Shaping a minibinder against archaeal ribosomal protein L6

The target is 50S ribosomal protein L6 from Archaea, a component of the large ribosomal subunit.

Target sequence: MKKHIKVAIEIPKGVIITREGSAIKVKGPKGEIKRETGTRSVEILISQESITLEREKATKREKSKMFSLRAHINNAIRNVQQSSSYKLKICASHFPMNVTVQKGVLTIKNFVGEKVPRVMKLPQNVEVAVSGDTITVTGTDGETVGRTAGLIEQFSQVKEKDRRIFQDGIYIVEKEGVQV

The binder is a helical miniprotein of 71 residues.

Starting design: GDEEEEEILETLIELVVVLAEEMADEEYSDEELREIIERLVRQQGIDPEDVSEESYEELMRVWRFVKEQQQ

Folding the sequences together gives this model.
């Protein structure tokens, strides 16, 4: 059965939604997100207060695409209003390590006494800040934030060593505000 | 592929620049510098044997260029 389907999404204060070709850009206080609509059969009307998805005589497949797109837009609105955050702890016992971030590259000096620093390129859509013995990874895309934090933890592993004996490293201690 | 190798080299160049800036102003022989760059390659999870000799020559040239600019 084909039905007329109209779905409206309220745009919260501080969020701006614009259309760029086949994609929608959602901008908010914590950043911006771009999403492909994936369809040309659904009418998309954007105002200052709402975004409306509409299809007259929607097929079953079109209905599914509309609700999927609605979910993506709602997620984008939520994500630009609050950022994802991971915290990592710098743990060193015998060799104090120095961790810095410059020009999108994380550098670890003196890791277990290594003379050649370890250097790792960071994704551009995350912010990585080092304060004391804590590293904070933030961004609007939680998947990228989490992946970046995991890569930093993995990058700081002592090769060929039992971690119970060699506990030097950088470890995730907080995911999205929850201690782990 | 060739595109993947090019992207890896571009990343390694960026890292060599940072590494050269962070390490002391010590003159390294070509052999010593090669070992440092191989260690960098291993840090990235790449087998040093999978990086071409031409790429190593480029990375070594980048290192020495950075050191010249610091003087």

The site lies mainly on the target's strands and adjoining loops. Val105, Val116, Pro117, Val119 and the helical Phe155 offer nonpolar surface, while Lys103, Lys109, Glu114, Arg118 and Lys121 supply charge. Every structure and outcome here is computed, and none is measured. Each round alters the binder and is compared with the working design, the best one so far.

1. Q: What does E14I/R39H/Q43I/Q44L do across the first two helices? A: It comes out far behind in the prediction and is dropped. No reliable bound model emerges. In the starting binder, Glu14 forms a salt bridge with target Lys121, Arg39 rests on target Val116, and Gln43 and Gln44 hydrogen-bond to the target backbone at Val119, with Gln43 also reaching Pro117. Isoleucine and leucine side chains cannot make those polar interactions, a plausible cost, though no single change can be blamed.

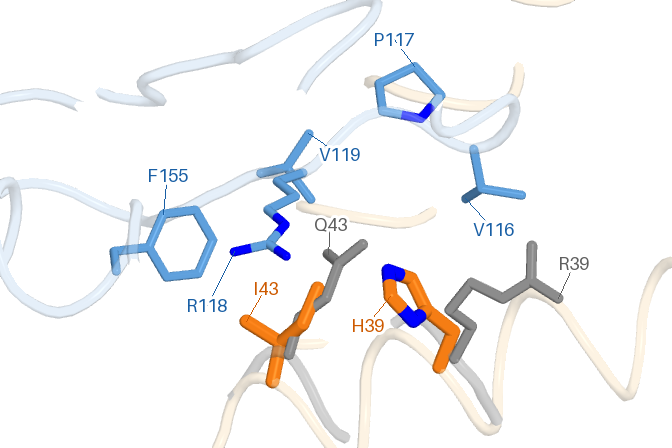
Q43I and R39H, overlaid on the earlier pose near target Val116, Pro117, Arg118 and Val119, with old side chains gray, new ones orange and target residues blue. Only one of the repeated predictions is pictured each time, with dashes for its possible hydrogen bonds; only those that persist from model to model count as bonds in the text.

2. Q: How does E14D/L15I/E21K/I36T fare? A: It ranks far worse, with no dependable pose, and is set aside. The changes shorten the partner of target Lys121, reshape the leucine lying on target Val105 and Val119, put a positive charge near target Lys103, and bring a hydroxyl to target Val116. Any of these could contribute.

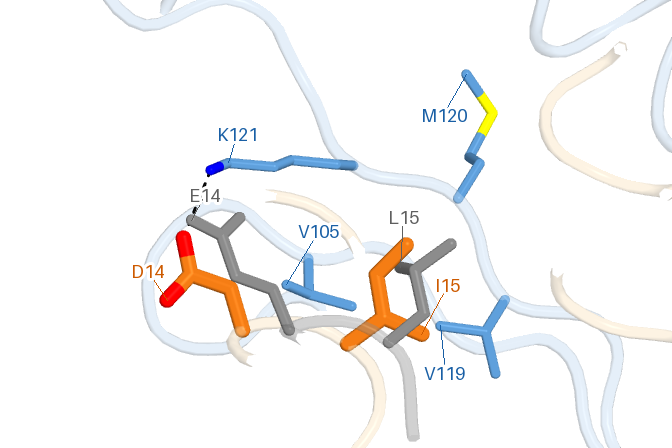
L15I and E14D beside target Val105, Val119, Met120 and Lys121.

3. Q: What about V18T alone, in helix 1? A: The design ranks worse, so Val18 stays. Threonine still sits against target Val105, and binder Arg39 even gains a salt bridge to target Glu114. The likely cost is swapping a methyl for a hydroxyl against a nonpolar neighbor: the shape is similar, but the polar group is harder to bury.

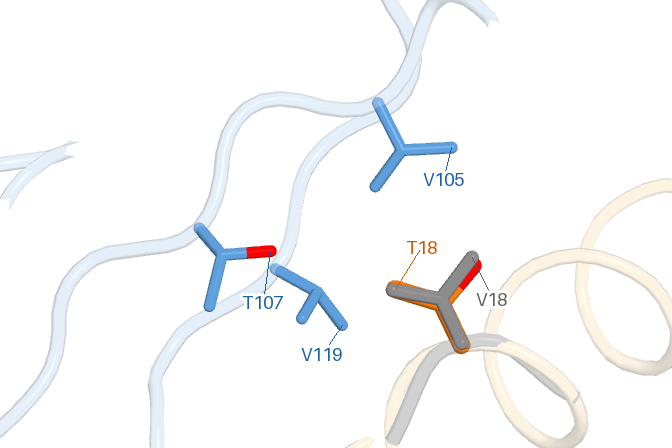
V18T with target Val105, Thr107 and Val119.

4. Q: What follows from L15N/M23N, both in helix 1? A: The pair is predicted to destabilize the complex greatly and is not kept. Binder Leu15 covers target Val105 and Val119, and Met23 covers target Val116 and Pro117. The variant cannot be placed with confidence, probably because short polar amides are poor substitutes on such oily surfaces.

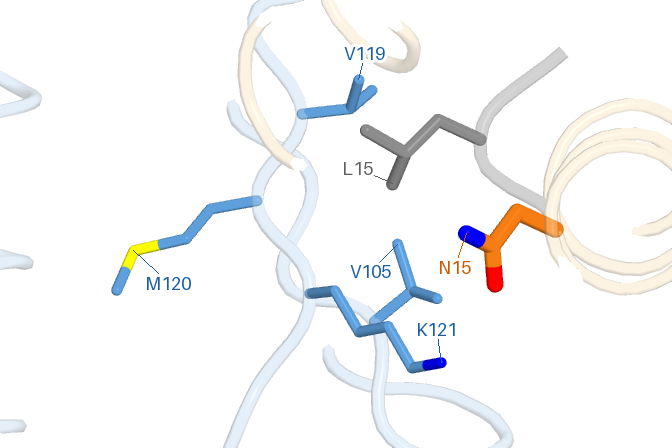
L15N near target Val105, Val119, Met120 and Lys121.

5. Q: And P48L, in the loop after helix 2? A: It comes out ahead in the prediction and becomes the working design. Neither proline nor leucine touches the target consistently, so the contacts do not explain the gain. An effect on the binder's own fold is possible.

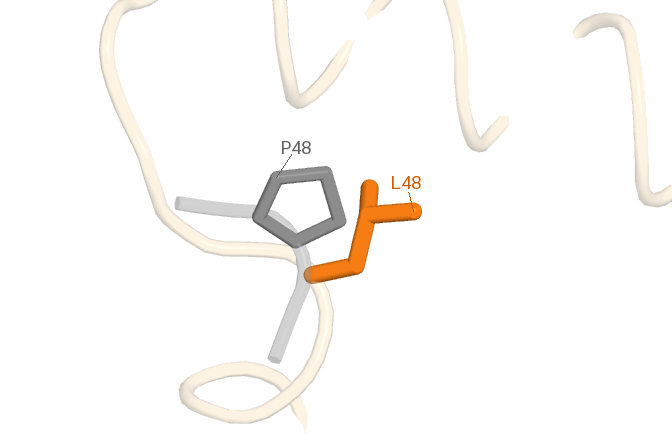
P48L, with no target residue near enough to draw.

6. Q: Where does D2E/I36V/Q43R/E68A land? A: It ranks about level, and the working design stands. Binder Arg43 trades glutamine's backbone hydrogen bonds for a salt bridge with target Glu114, while lying against the like-charged target Arg118. Val36 keeps isoleucine's contact with target Val116, and positions 2 and 68 have no lasting contact. Binder Leu15 and Leu40 gain packing on target Met120 and Val119 respectively, but Arg39 leaves Val116. Gains and losses may cancel.

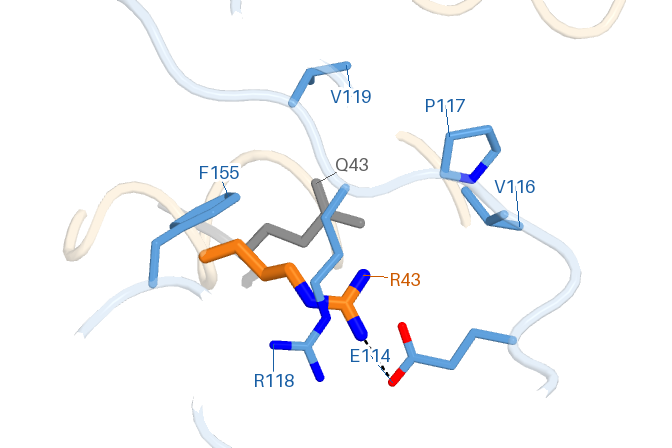
Q43R among target Glu114, Val116, Pro117, Arg118 and Val119.

7. Q: What is the effect of E22D in helix 1? A: It falls behind in the prediction, and Glu22 is retained. Aspartate preserves the salt bridge to target Lys109 but loses glutamate's packing against target Thr107. Binder Gln43 picks up target Phe155, without making up the difference. Reach appears to matter here as well as charge.

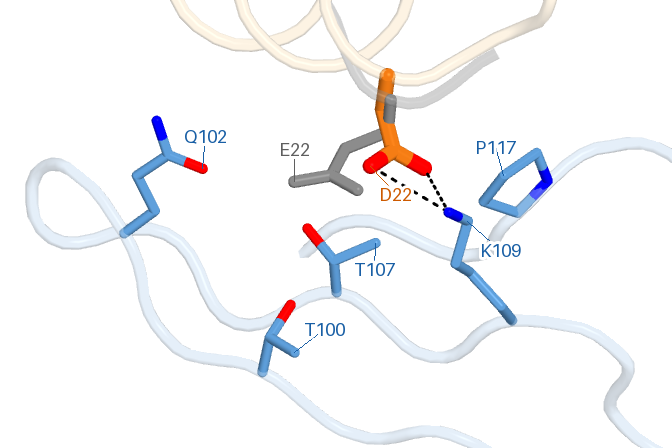
E22D beside target Thr107 and Lys109.

8. Q: How does L19I, also in helix 1, compare? A: It is predicted to destabilize the complex, so leucine remains. Leu19 lies on target Val116 and Pro117, whereas isoleucine meets Val119 instead. Binder Leu15 loses contact with target Lys121, and Glu21 loses a salt bridge with target Lys103, although Arg39 gains one with target Glu114. Branching closer to the backbone may change how the helix seats, even with an equally hydrophobic residue.

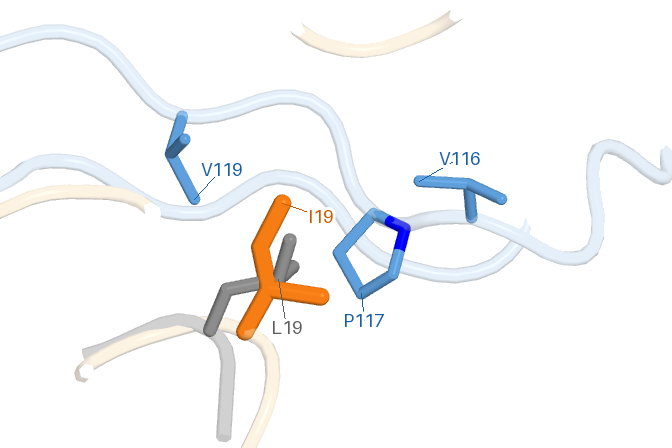
L19I with target Val116, Pro117 and Val119.

9. Q: What comes of Q43R/Q44N/D47E/Q70A? A: This set ranks better, and all four changes carry forward. Binder Arg43 again exchanges backbone hydrogen bonds for the salt bridge to target Glu114. The shorter Asn44 preserves the hydrogen bond to the target's Val119 backbone, while positions 47 and 70 make no regular contact. Binder Arg39 slips off target Val116, but helix 1 gains packing: Thr11 on target Lys121, Leu15 on Met120 and Leu19 on Val119. Since Q43R also appears in the level round 6, it cannot simply take the credit.

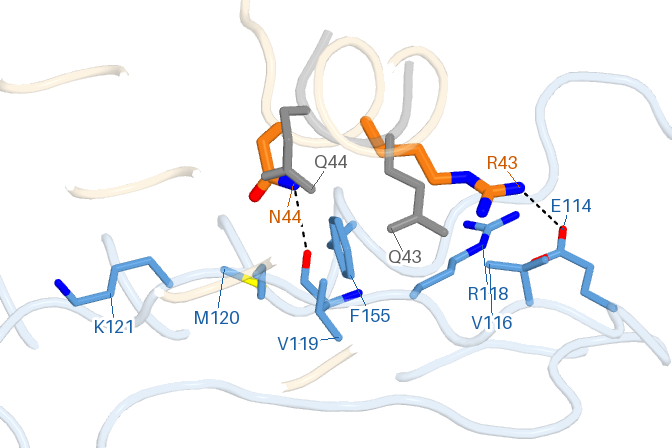
Q43R and Q44N near target Glu114, Arg118, Val119 and Met120.

10. Q: What happens with E14R/L15M/L19N/R39Q? A: It ranks far worse and is discarded, with its placement on the target uncertain. Arginine at binder position 14 would face target Lys121 with a like charge, and Asn19 would bring a polar group to target Val116, Pro117 and Val119. Methionine alters the fit at 15, while Arg39 only grazes the target beforehand. Their separate effects are unknown.

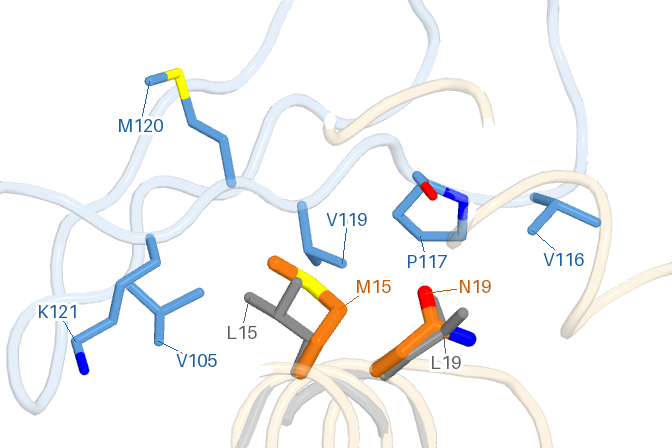
L15M and L19N, overlaid on the earlier pose near target Val105, Val116, Pro117 and Val119.

11. Q: How does L15Q/L40A, one change in each of the first two helices, turn out? A: It comes out far behind in the prediction and is not adopted. Both binder leucines press on target Val119, and Leu15 also spans target Val105, Met120 and Lys121. No trustworthy pose remains, perhaps because one side chain turns polar while the other loses most of its bulk.

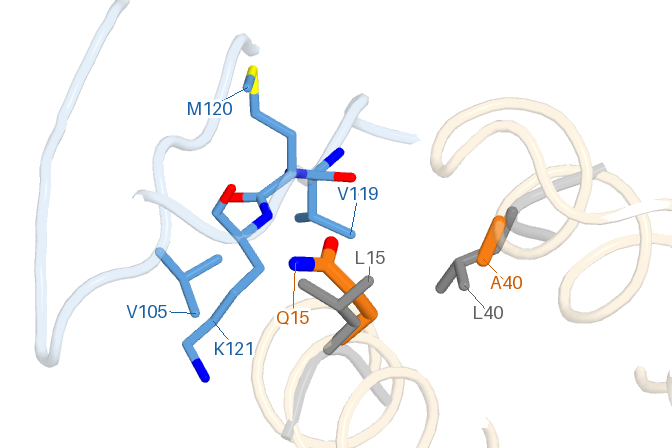
L15Q and L40A, overlaid on the earlier pose near target Val105, Val119, Met120 and Lys121.

12. Q: What about M23V/N44L? A: The prediction is a strongly destabilized complex, and the working design holds. There is no convincing bound model to inspect. Valine may be too short to replace binder Met23 over target Val116 and Pro117, and leucine cannot supply Asn44's side-chain hydrogen bond to the target backbone.

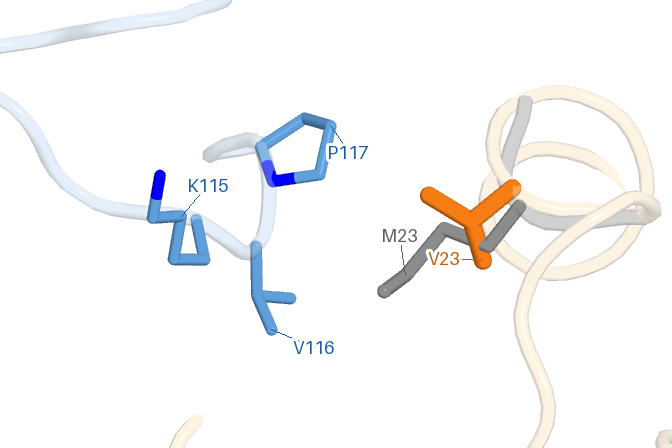
M23V beside target Lys115, Val116 and Pro117.

13. Q: Where does R39K/N44K, within helix 2, leave the design? A: It ranks far worse, lacks a credible pose and is dropped. Binder Arg39 only brushes target Val116 and keeps its charge as lysine, so suspicion falls more on position 44. There a long cation replaces the compact amide bonded to the target's Val119 backbone, in a region rich in positive charge. The pair does not prove this.

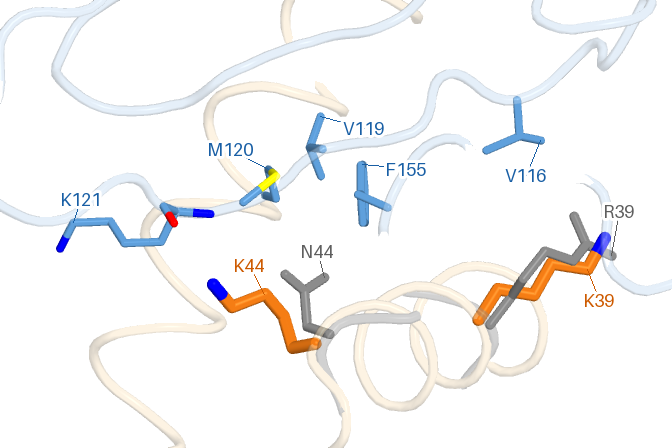
N44K and R39K, overlaid on the earlier pose near target Val116, Val119 and Lys121.

14. Q: What does L15Y/L40V bring? A: It lands far behind in the prediction and is left aside, with no well-defined complex. Tyrosine's large ring may not fit where binder Leu15 nestles against target Val105, Val119, Met120 and Lys121. Valine also shortens the side chain facing Val119 from position 40, and this round cannot separate the two.

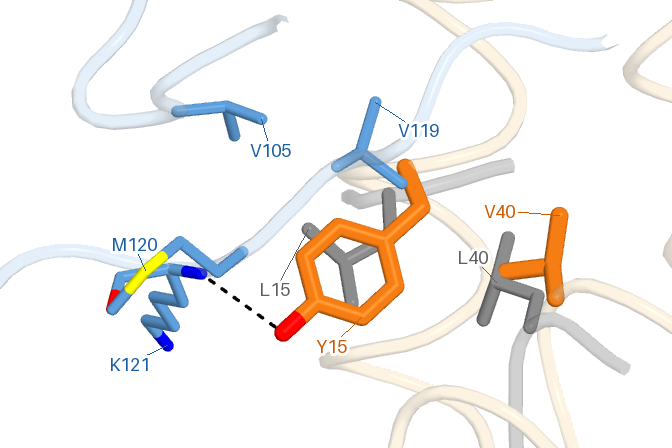
L15Y and L40V with target Val105, Val119, Met120 and Lys121.

15. Q: And I37L/L40V, both in helix 2? A: The pair is predicted to stabilize the complex and joins the working design. Binder Val40 still touches target Val119, while position 37 has no persistent target contact before or after. The contacts leave the gain unexplained. Valine is evidently acceptable at 40 in this setting, which points toward tyrosine as the trouble in round 14.

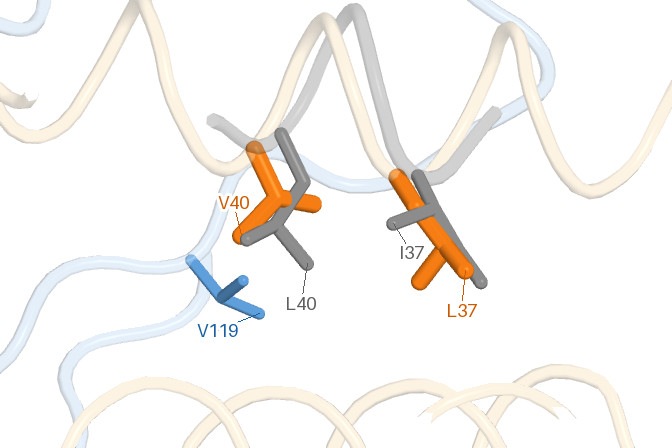
L40V and I37L near target Val119.

16. Q: What does E6R do, early in helix 1? A: The ranking is essentially unchanged, and Glu6 stays. Neither side chain holds a contact with the target, which probably explains why reversing the charge matters so little.

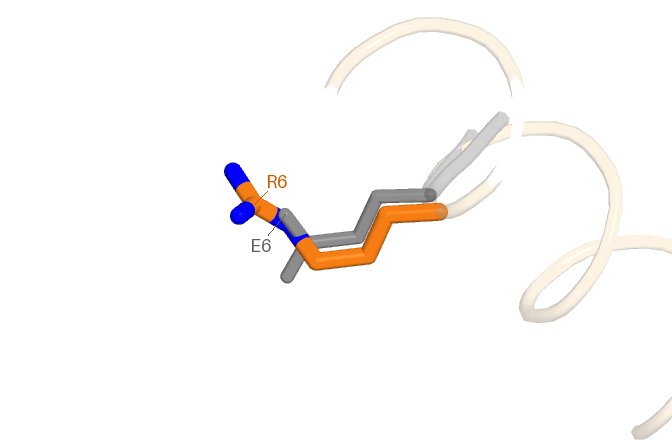
E6R, with no target residue within drawing range.

17. Q: How does I36V/R39L fare in helix 2? A: It comes out ahead in the prediction, and both changes are kept. Binder Leu39 packs against target Val116, which arginine only skims, and Val36 maintains its own contact there. Binder Arg43 gains hydrogen bonds to the target backbone at Val116 and Pro117, and Glu22 regains packing on target Thr107. Better nonpolar cover for Val116 is a reasonable explanation, though neither change is tested alone.

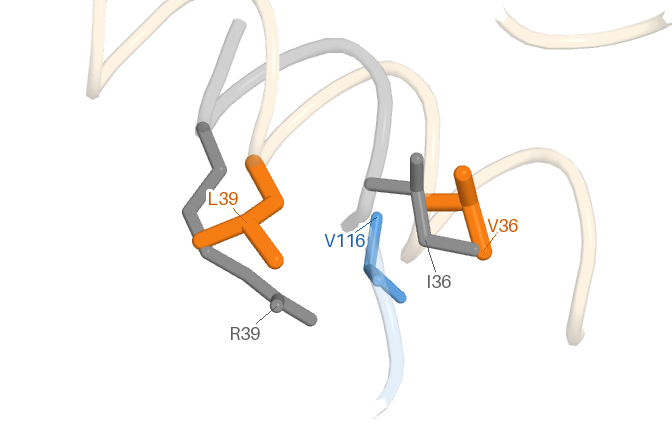
I36V and R39L beside target Val116.

18. Q: What results from L15E/E26I? A: It ranks far worse and is discarded, yielding no reliable pose. Binder position 26 is in a loop without stable target contact, so the likelier cause is a carboxylate replacing Leu15 against target Val105 and Val119. Burying a charge there would be costly, even with target Lys121 nearby.

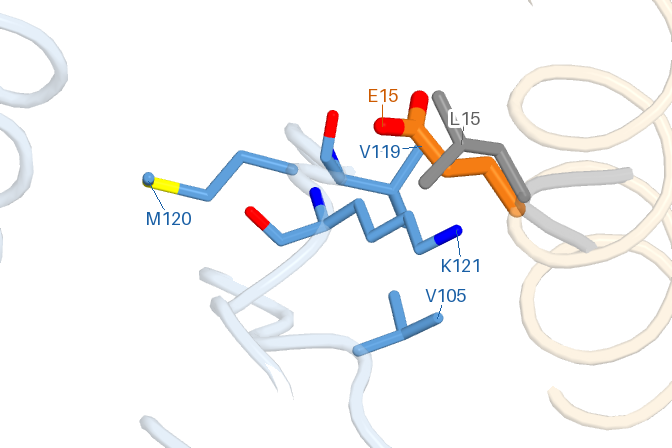
L15E, overlaid on the earlier pose near target Val105, Val119, Met120 and Lys121.

The best design overall is the one from round 17, carrying I36V/I37L/R39L/L40V/Q43R/Q44N/D47E/P48L/Q70A. It ranks far better than the start, and its interface is predicted with confidence.

Final design: GDEEEEEILETLIELVVVLAEEMADEEYSDEELREVLELVVRRNGIELEDVSEESYEELMRVWRFVKEQAQ

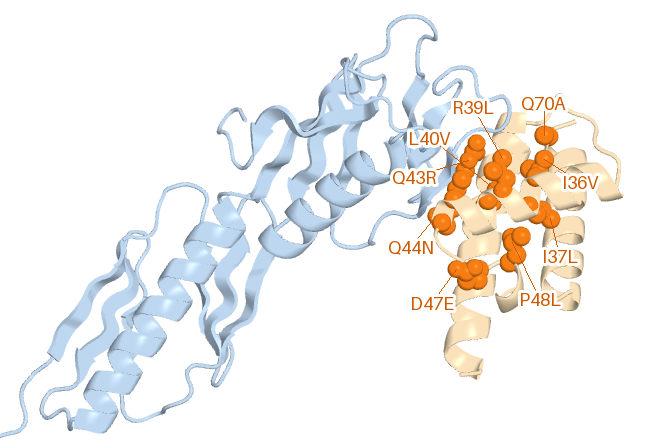
The whole final complex, with the target pale blue, the binder pale orange and side chains that differ from the start as orange spheres.

So what does this target want? The predictions favor a well-fitted nonpolar face over target Val105, Val116, Pro117 and Val119. Binder helix 1 supplies it through Leu15, Val18, Leu19 and Met23, and helix 2 through Val36, Leu39 and Val40. Every variant that replaces Leu15 ranks far worse, although each carries other changes too.

Around that face, the predictions favor binder glutamates at 14, 21 and 22, pairing with target Lys121, Lys103 and Lys109. Binder Arg43 reaches target Glu114 and the neighboring backbone, and position 44 suits an amide that can hydrogen-bond to the backbone of target Val119.

They disfavor polar or charged groups on the nonpolar patch, leucine or lysine at 44, and positive charges facing the target's lysines, though much of that evidence comes from combined changes. The single changes give the clearest warning: threonine at 18, isoleucine at 19 and aspartate at 22 each rank worse, despite closely resembling the residues they replace.